# Designing a minibinder for S23 ribosomal protein

The target is S23 ribosomal protein from unclassified Bacillota.

Target sequence: MNEFLIVKNMKQFIMSLDNIIINYPRKEHVIKDRLFNDSLDILYLIYEANYSKNKRNIQVKILSKISMLDFYLERSLKNKYISEKECLKKSNQLLTITKMVHGWIKSDKSKL

Starting binder: SEAEEEELSAILEEADDLLKQLLKDMDDDDDAPFTVSGAISDKGGVSKSQKDAILERYMKALEEAKAIQEELAQ

All structures and binding effects here are computed rather than measured, and may not hold in reality.

## 1. S9D+L62K

Is it true that the S9D+L62K binder is predicted to bind less tightly than the starting design? No, it is predicted to bind more tightly. Asp9 keeps serine's hydrogen bond to target His102 and adds a salt bridge to target Lys106. Lys62 pairs with target Glu74, where leucine had no lasting contact. Either charge pair could explain the gain. This variant becomes the parent, on which further mutations are made.

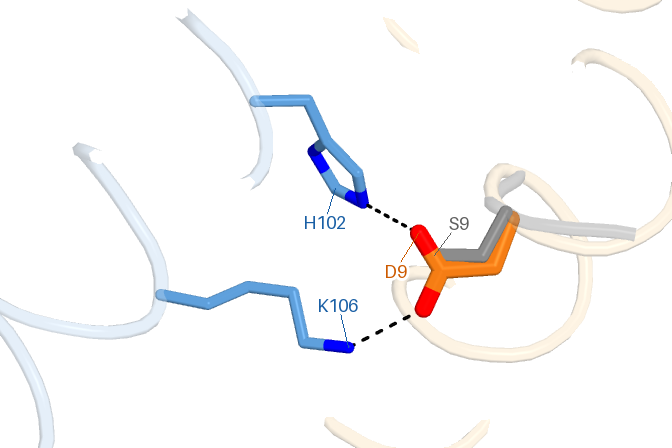
S9D near His102 and Lys106, with the old side chain gray, the new one orange and target residues blue. Here and below, any dashes link polar atoms that lie close in one sampled model; the description keeps to bonds found in a majority of the models.

## 2. L23W+M26I

In which direction does L23W+M26I push predicted binding? Sharply downward. Trp23 keeps target Leu88 but loses leucine's contacts with target Lys89 and Asn92. Ile26 only grazes Leu88, whereas methionine lay against target Glu84, Lys85 and Leu88. Both replacements are hydrophobic, so shape is the likely problem. The parent stays.

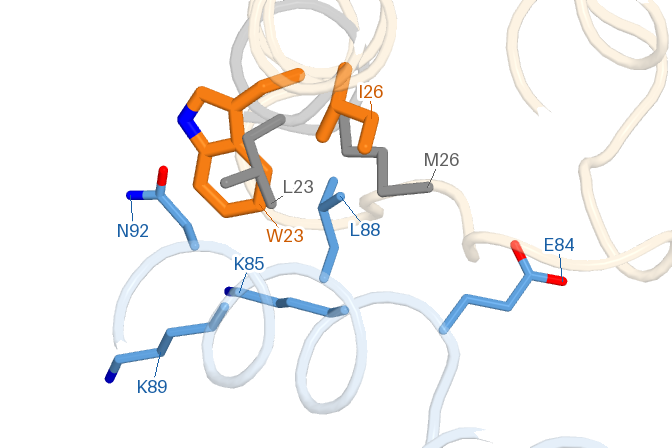
L23W+M26I beside target Glu84, Lys85, Leu88, Lys89 and Asn92.

## 3. D9F+D16G

Is D9F+D16G an upgrade or a downgrade? Neither; predicted binding moves sideways, and the variant is not kept. Phe9 trades the salt bridge to target Lys106 for packing against target His102 and Gly103. Gly16 gives up packing on target Leu95 and a salt bridge to target Lys99. New contacts, including binder Gln69 with His102, may offset the losses.

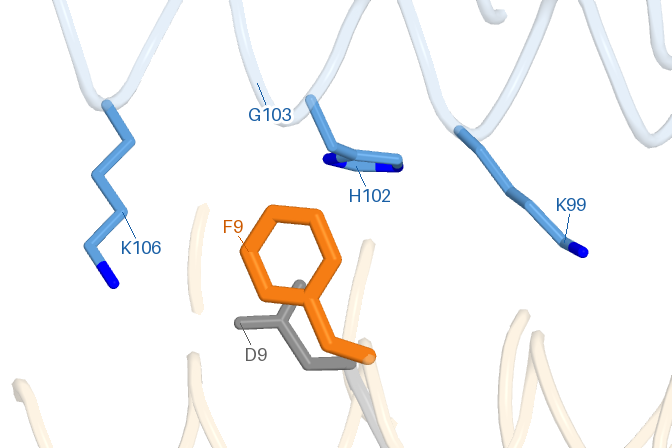
D9F beside target His102, Gly103 and Lys106.

## 4. D16M+K20F

Does D16M+K20F improve binding, or is it a liability? It is a predicted liability, and is dropped. Met16 rests against target Leu95 and Lys99 but cannot form aspartate's salt bridge. Phe20 loses lysine's hydrogen bond to target Asn92, and binder Leu12 leaves target His102. The added hydrophobic surface apparently does not repay these losses.

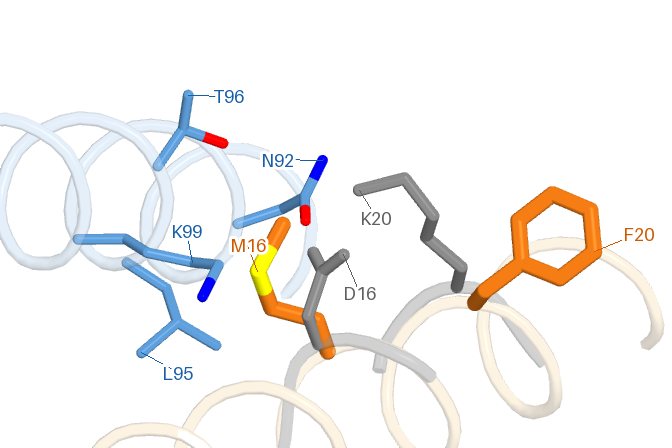
D16M+K20F near target Asn92, Leu95 and Lys99.

## 5. E4L+L8M+A15V+M26Y

What verdict describes the predicted effect of E4L+L8M+A15V+M26Y on binding? Improvement. Tyr26 preserves methionine's packing against target Glu84, Lys85 and Leu88 and adds a hydrogen bond to Glu84. Val15 settles against target Leu95, which alanine hardly reached. Met8 still meets target His102, and position 4 stays out of the interface.

The gains plausibly outweigh losing the Asp9 hydrogen bond to target His102 and the Asp27 salt bridge to target Lys85. All four mutations enter the parent.

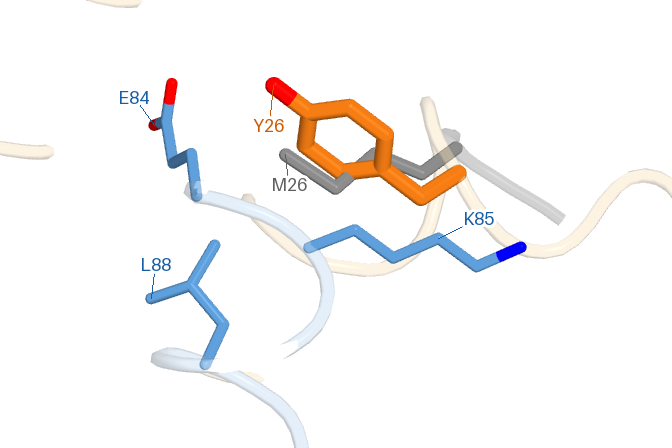
M26Y beside target Glu84, Lys85 and Leu88.

## 6. L12V+D16W+Q69L

Is it true that L12V+D16W+Q69L is expected to bind less tightly than the parent? Yes, far less tightly. No reliable bound structure emerges, so the cause is uncertain. In the parent, which stays, Leu12 spans target Thr98, Lys99 and His102, Asp16 pairs with Lys99, and Gln69 hydrogen-bonds to His102. Valine has less reach, and the other replacements cannot reproduce those polar links.

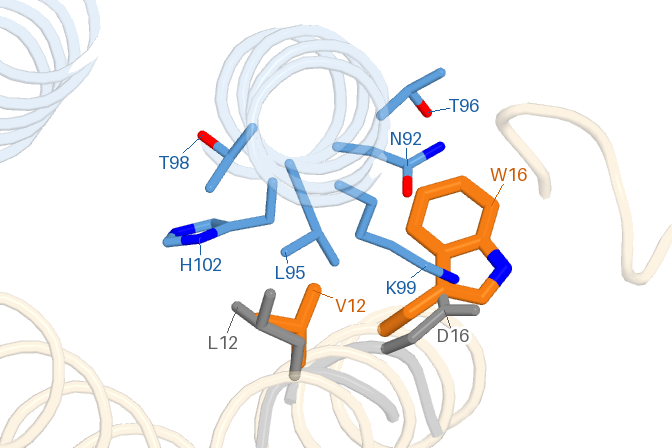
D16W and L12V, laid onto the parent's pose, near target Leu95, Thr98, Lys99 and His102.

## 7. D9H+D16V+Y26D

Which way does D9H+D16V+Y26D move predicted binding? Steeply down, so it is discarded. The model cannot place this variant with confidence. The mutations remove the acidic partners of target Lys106 and Lys99, and replace the tyrosine ring with a short acid that might repel target Glu84.

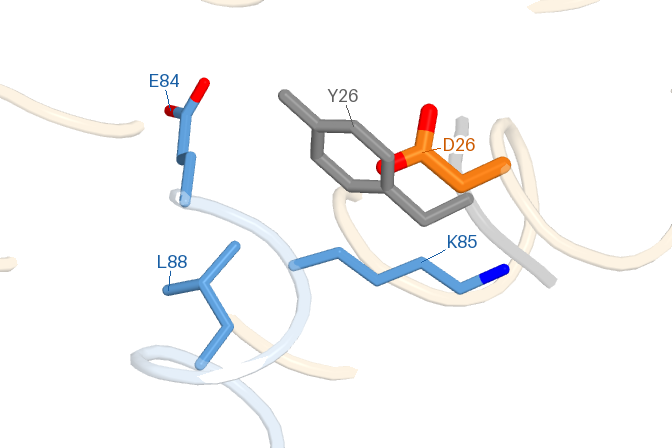
Y26D with target Glu84, Lys85 and Leu88.

## 8. D9E+L12D+Y26N

For binding, is D9E+L12D+Y26N an upgrade or a downgrade? A predicted downgrade. Glu9 preserves the salt bridge to target Lys106. Asp12 still touches target Lys99 and hydrogen-bonds to target His102, but loses leucine's packing on His102 and nearby Thr98. Asn26 merely brushes the patch tyrosine covered. Reduced packing is the likely cost, and the parent stands.

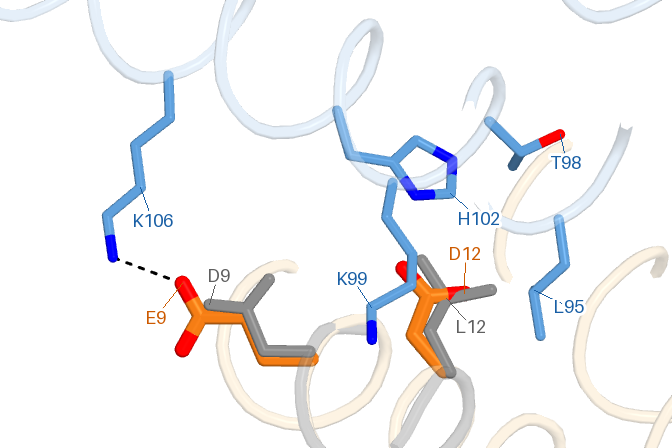
L12D and D9E near target Thr98, Lys99, His102 and Lys106.

## 9. E5Q+L19Y

Does E5Q+L19Y help binding or hurt it? It is predicted to hurt badly, and is not kept. With no trustworthy complex, only the parent offers clues. Gln5 lacks the charge that paired with target Lys109, and Tyr19 may be too large for leucine's place against target Leu88, Ser91 and Asn92.

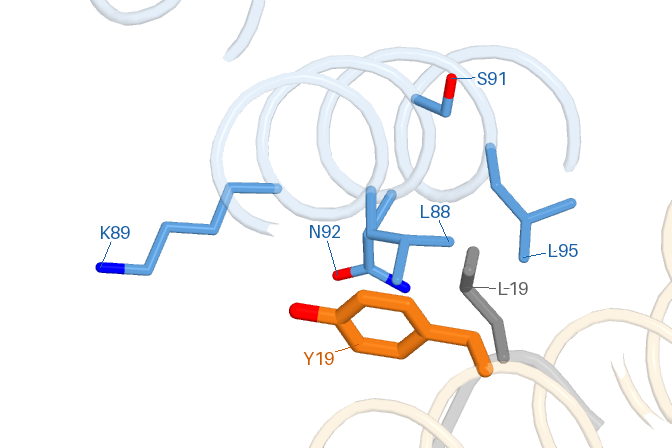
L19Y with target Leu88, Ser91 and Asn92.

## 10. E5Q+D9N+L22M+L72N

What does E5Q+D9N+L22M+L72N mean for predicted binding? Decline. The drop is large and the binder's placement uncertain, so the parent remains. Neutral amides at positions 5 and 9 cannot form salt bridges to target Lys109 and Lys106, which may contribute. Leu22 had rested on target Leu88. Leu72 met target Arg56 through a backbone hydrogen bond, so the effect of changing its side chain is unclear.

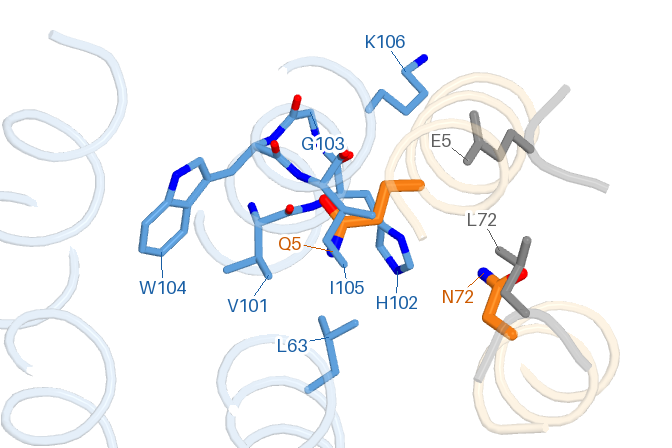
E5Q and L72N, laid onto the parent's pose, with target Leu63, His102, Ile105 and Lys106.

## 11. E5F+L23F+Y26W

Is it true that E5F+L23F+Y26W weakens predicted binding? Yes, greatly, and it is set aside. Phe5 exchanges the salt bridge to target Lys109 for packing on target His102, Ile105, Lys106 and Lys109. Phe23 gains target Lys85 but loses target Asn92. Trp26 loses tyrosine's hydrogen bond to target Glu84 and its contact with Lys85. Aromatic bulk seems a poor substitute for the lost interactions.

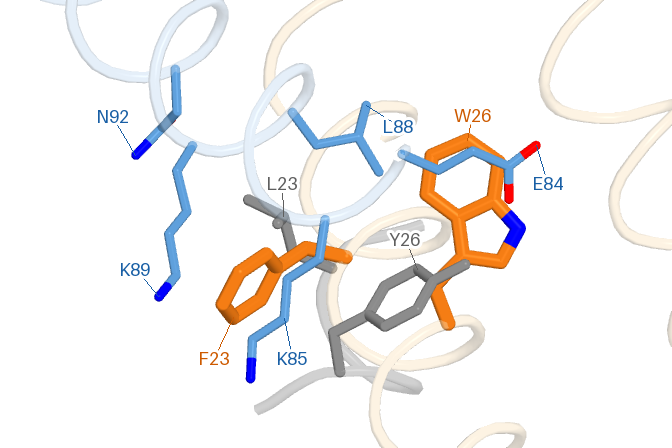
L23F and Y26W beside target Glu84, Lys85, Leu88, Lys89 and Asn92.

## 12. L19P+Q69L+A73Q

In which direction does L19P+Q69L+A73Q push modelled binding? Far downward, leaving the parent in place. No dependable structure is available, but proline probably disrupts the binder's first helix where Leu19 meets target Leu88, Ser91 and Asn92. Leu69 also lacks glutamine's ability to hydrogen-bond to target His102, while Ala73 had little contact to lose.

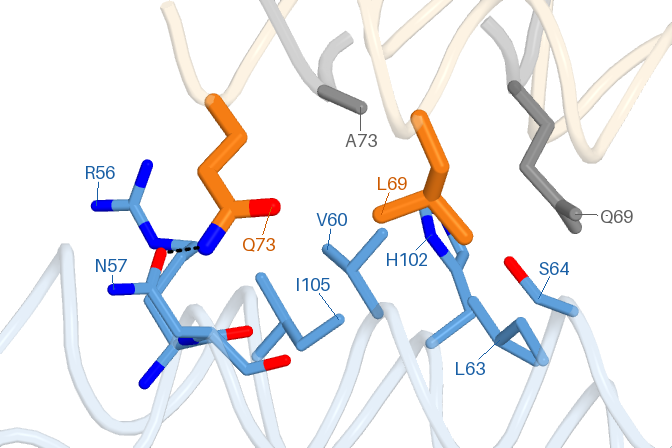
Q69L and A73Q with target Arg56, Val60, Leu63 and His102.

## 13. S1T+L23S+Y26D+L55H

Is S1T+L23S+Y26D+L55H a step up or down? A large step down in predicted binding, so it is dropped. Ser23 hardly reaches target Leu88 and loses leucine's other contacts. Asp26 puts a negative charge beside target Glu84, formerly tyrosine's hydrogen-bond partner. Thr1 and His55 only skim the target, making lost packing and repulsion the likelier causes.

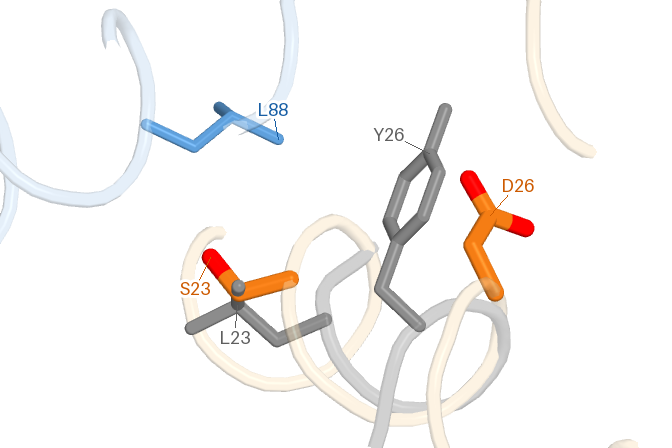
Y26D and L23S near target Leu88, with the parent laid onto the variant's pose.

## 14. D25A+K51R+A73V

Does D25A+K51R+A73V improve binding, or is it a liability? It improves predicted binding and becomes the parent. Val73 sits against target Val60, a hydrophobic match that alanine scarcely made. Position 25 has no stable contact before or after, and Arg51 loses lysine's salt bridge to target Glu84.

Elsewhere, binder Asp27 regains target Lys85 and Gln69 packs against target His102, while Lys62 loses a salt bridge to target Asp70. With such mixed changes, no single mutation can be credited.

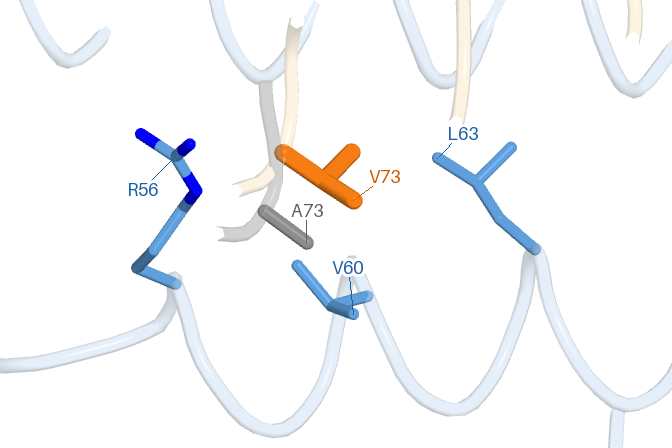
A73V beside target Arg56, Val60 and Leu63.

## 15. D16R+L23V+Y26M+V73A

Which word sums up the predicted binding effect of D16R+L23V+Y26M+V73A? Decline, and a steep one, with no convincing bound arrangement. Arg16 may repel target Lys99, and Val23 may reach less of the surface around target Leu88. The two reversions remove the side chains that engaged target Glu84 by a hydrogen bond and target Val60 by packing. None is kept.

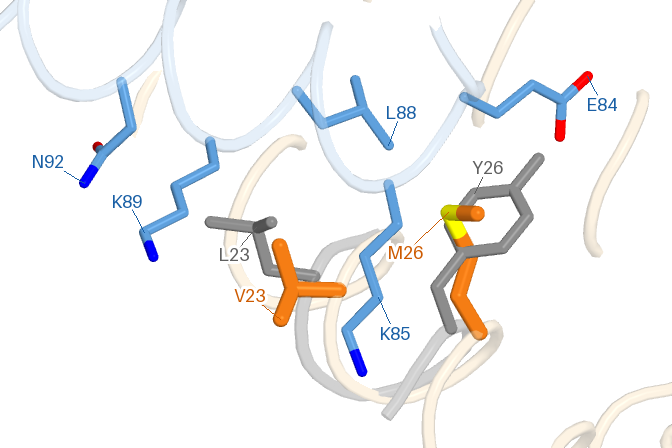
Y26M and L23V with target Glu84, Lys85, Leu88, Lys89 and Asn92.

## 16. K20H+L23M

Is it true that K20H+L23M is predicted to bind less tightly than the parent? No, the two come out roughly equal, and the parent stays. His20, like lysine in this parent, only brushes target Asn92. Met23 loses target Lys89 but holds target Leu88 and Asn92, suggesting that a flexible hydrophobic chain can stand in for leucine.

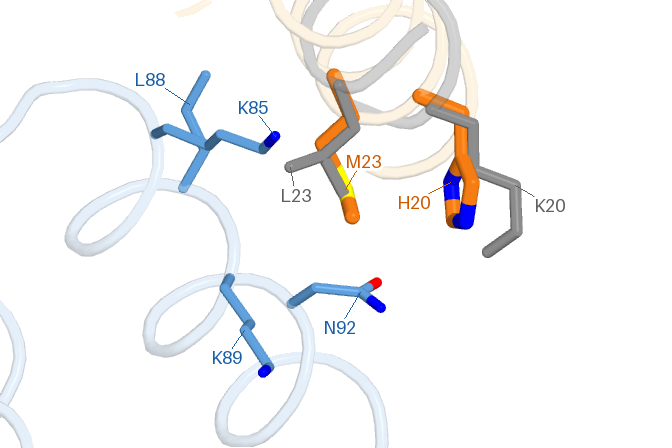
K20H+L23M near target Leu88, Lys89 and Asn92.

## What does this target want from a binder?

The best design is variant 14, predicted to bind far better than the start. It carries E4L+L8M+S9D+A15V+D25A+M26Y+K51R+L62K+A73V.

Final binder: SEALEEEMDAILEEVDDLLKQLLKAYDDDDDAPFTVSGAISDKGGVSKSQRDAILERYMKAKEEAKAIQEELVQ

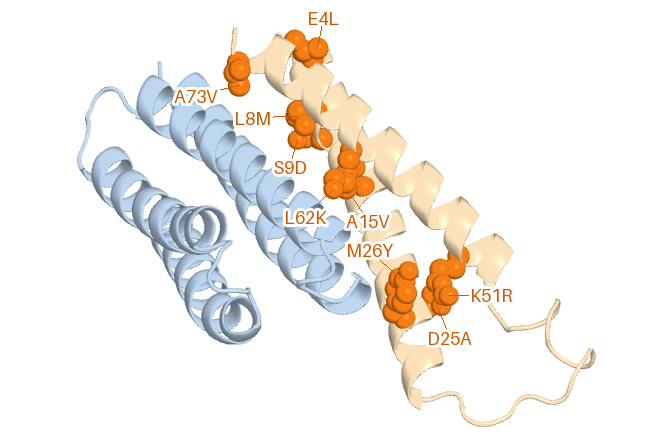
The final complex, with the target pale blue, the binder pale orange and side chains that differ from the start as orange spheres.

The predictions favor a first helix with moderately sized hydrophobic side chains. Binder Met8 and Leu12 meet target His102, Val15 meets target Leu95, and Leu19, Leu22 and Leu23 gather around target Leu88. Methionine appears tolerable at position 23, while tyrosine at 26 supplies both packing and a hydrogen bond to target Glu84. On the second helix, Gln69 offers a polar partner for target His102, and Val73 a hydrophobic one for target Val60.

They also favor binder acids facing the target's lysines: Glu5 with Lys109, Asp9 with Lys106, Glu13 and Asp16 with Lys99, and Asp27 and Asp30 with Lys85. Not every pair is essential, since D9F+D16G leaves predicted binding about level.

They disfavor variants with aromatic or small residues at 23, tyrosine or proline at 19, shorter side chains at 12, short polar ones at 26, or no acid at 5. Because every variant combines mutations, these preferences remain inferences.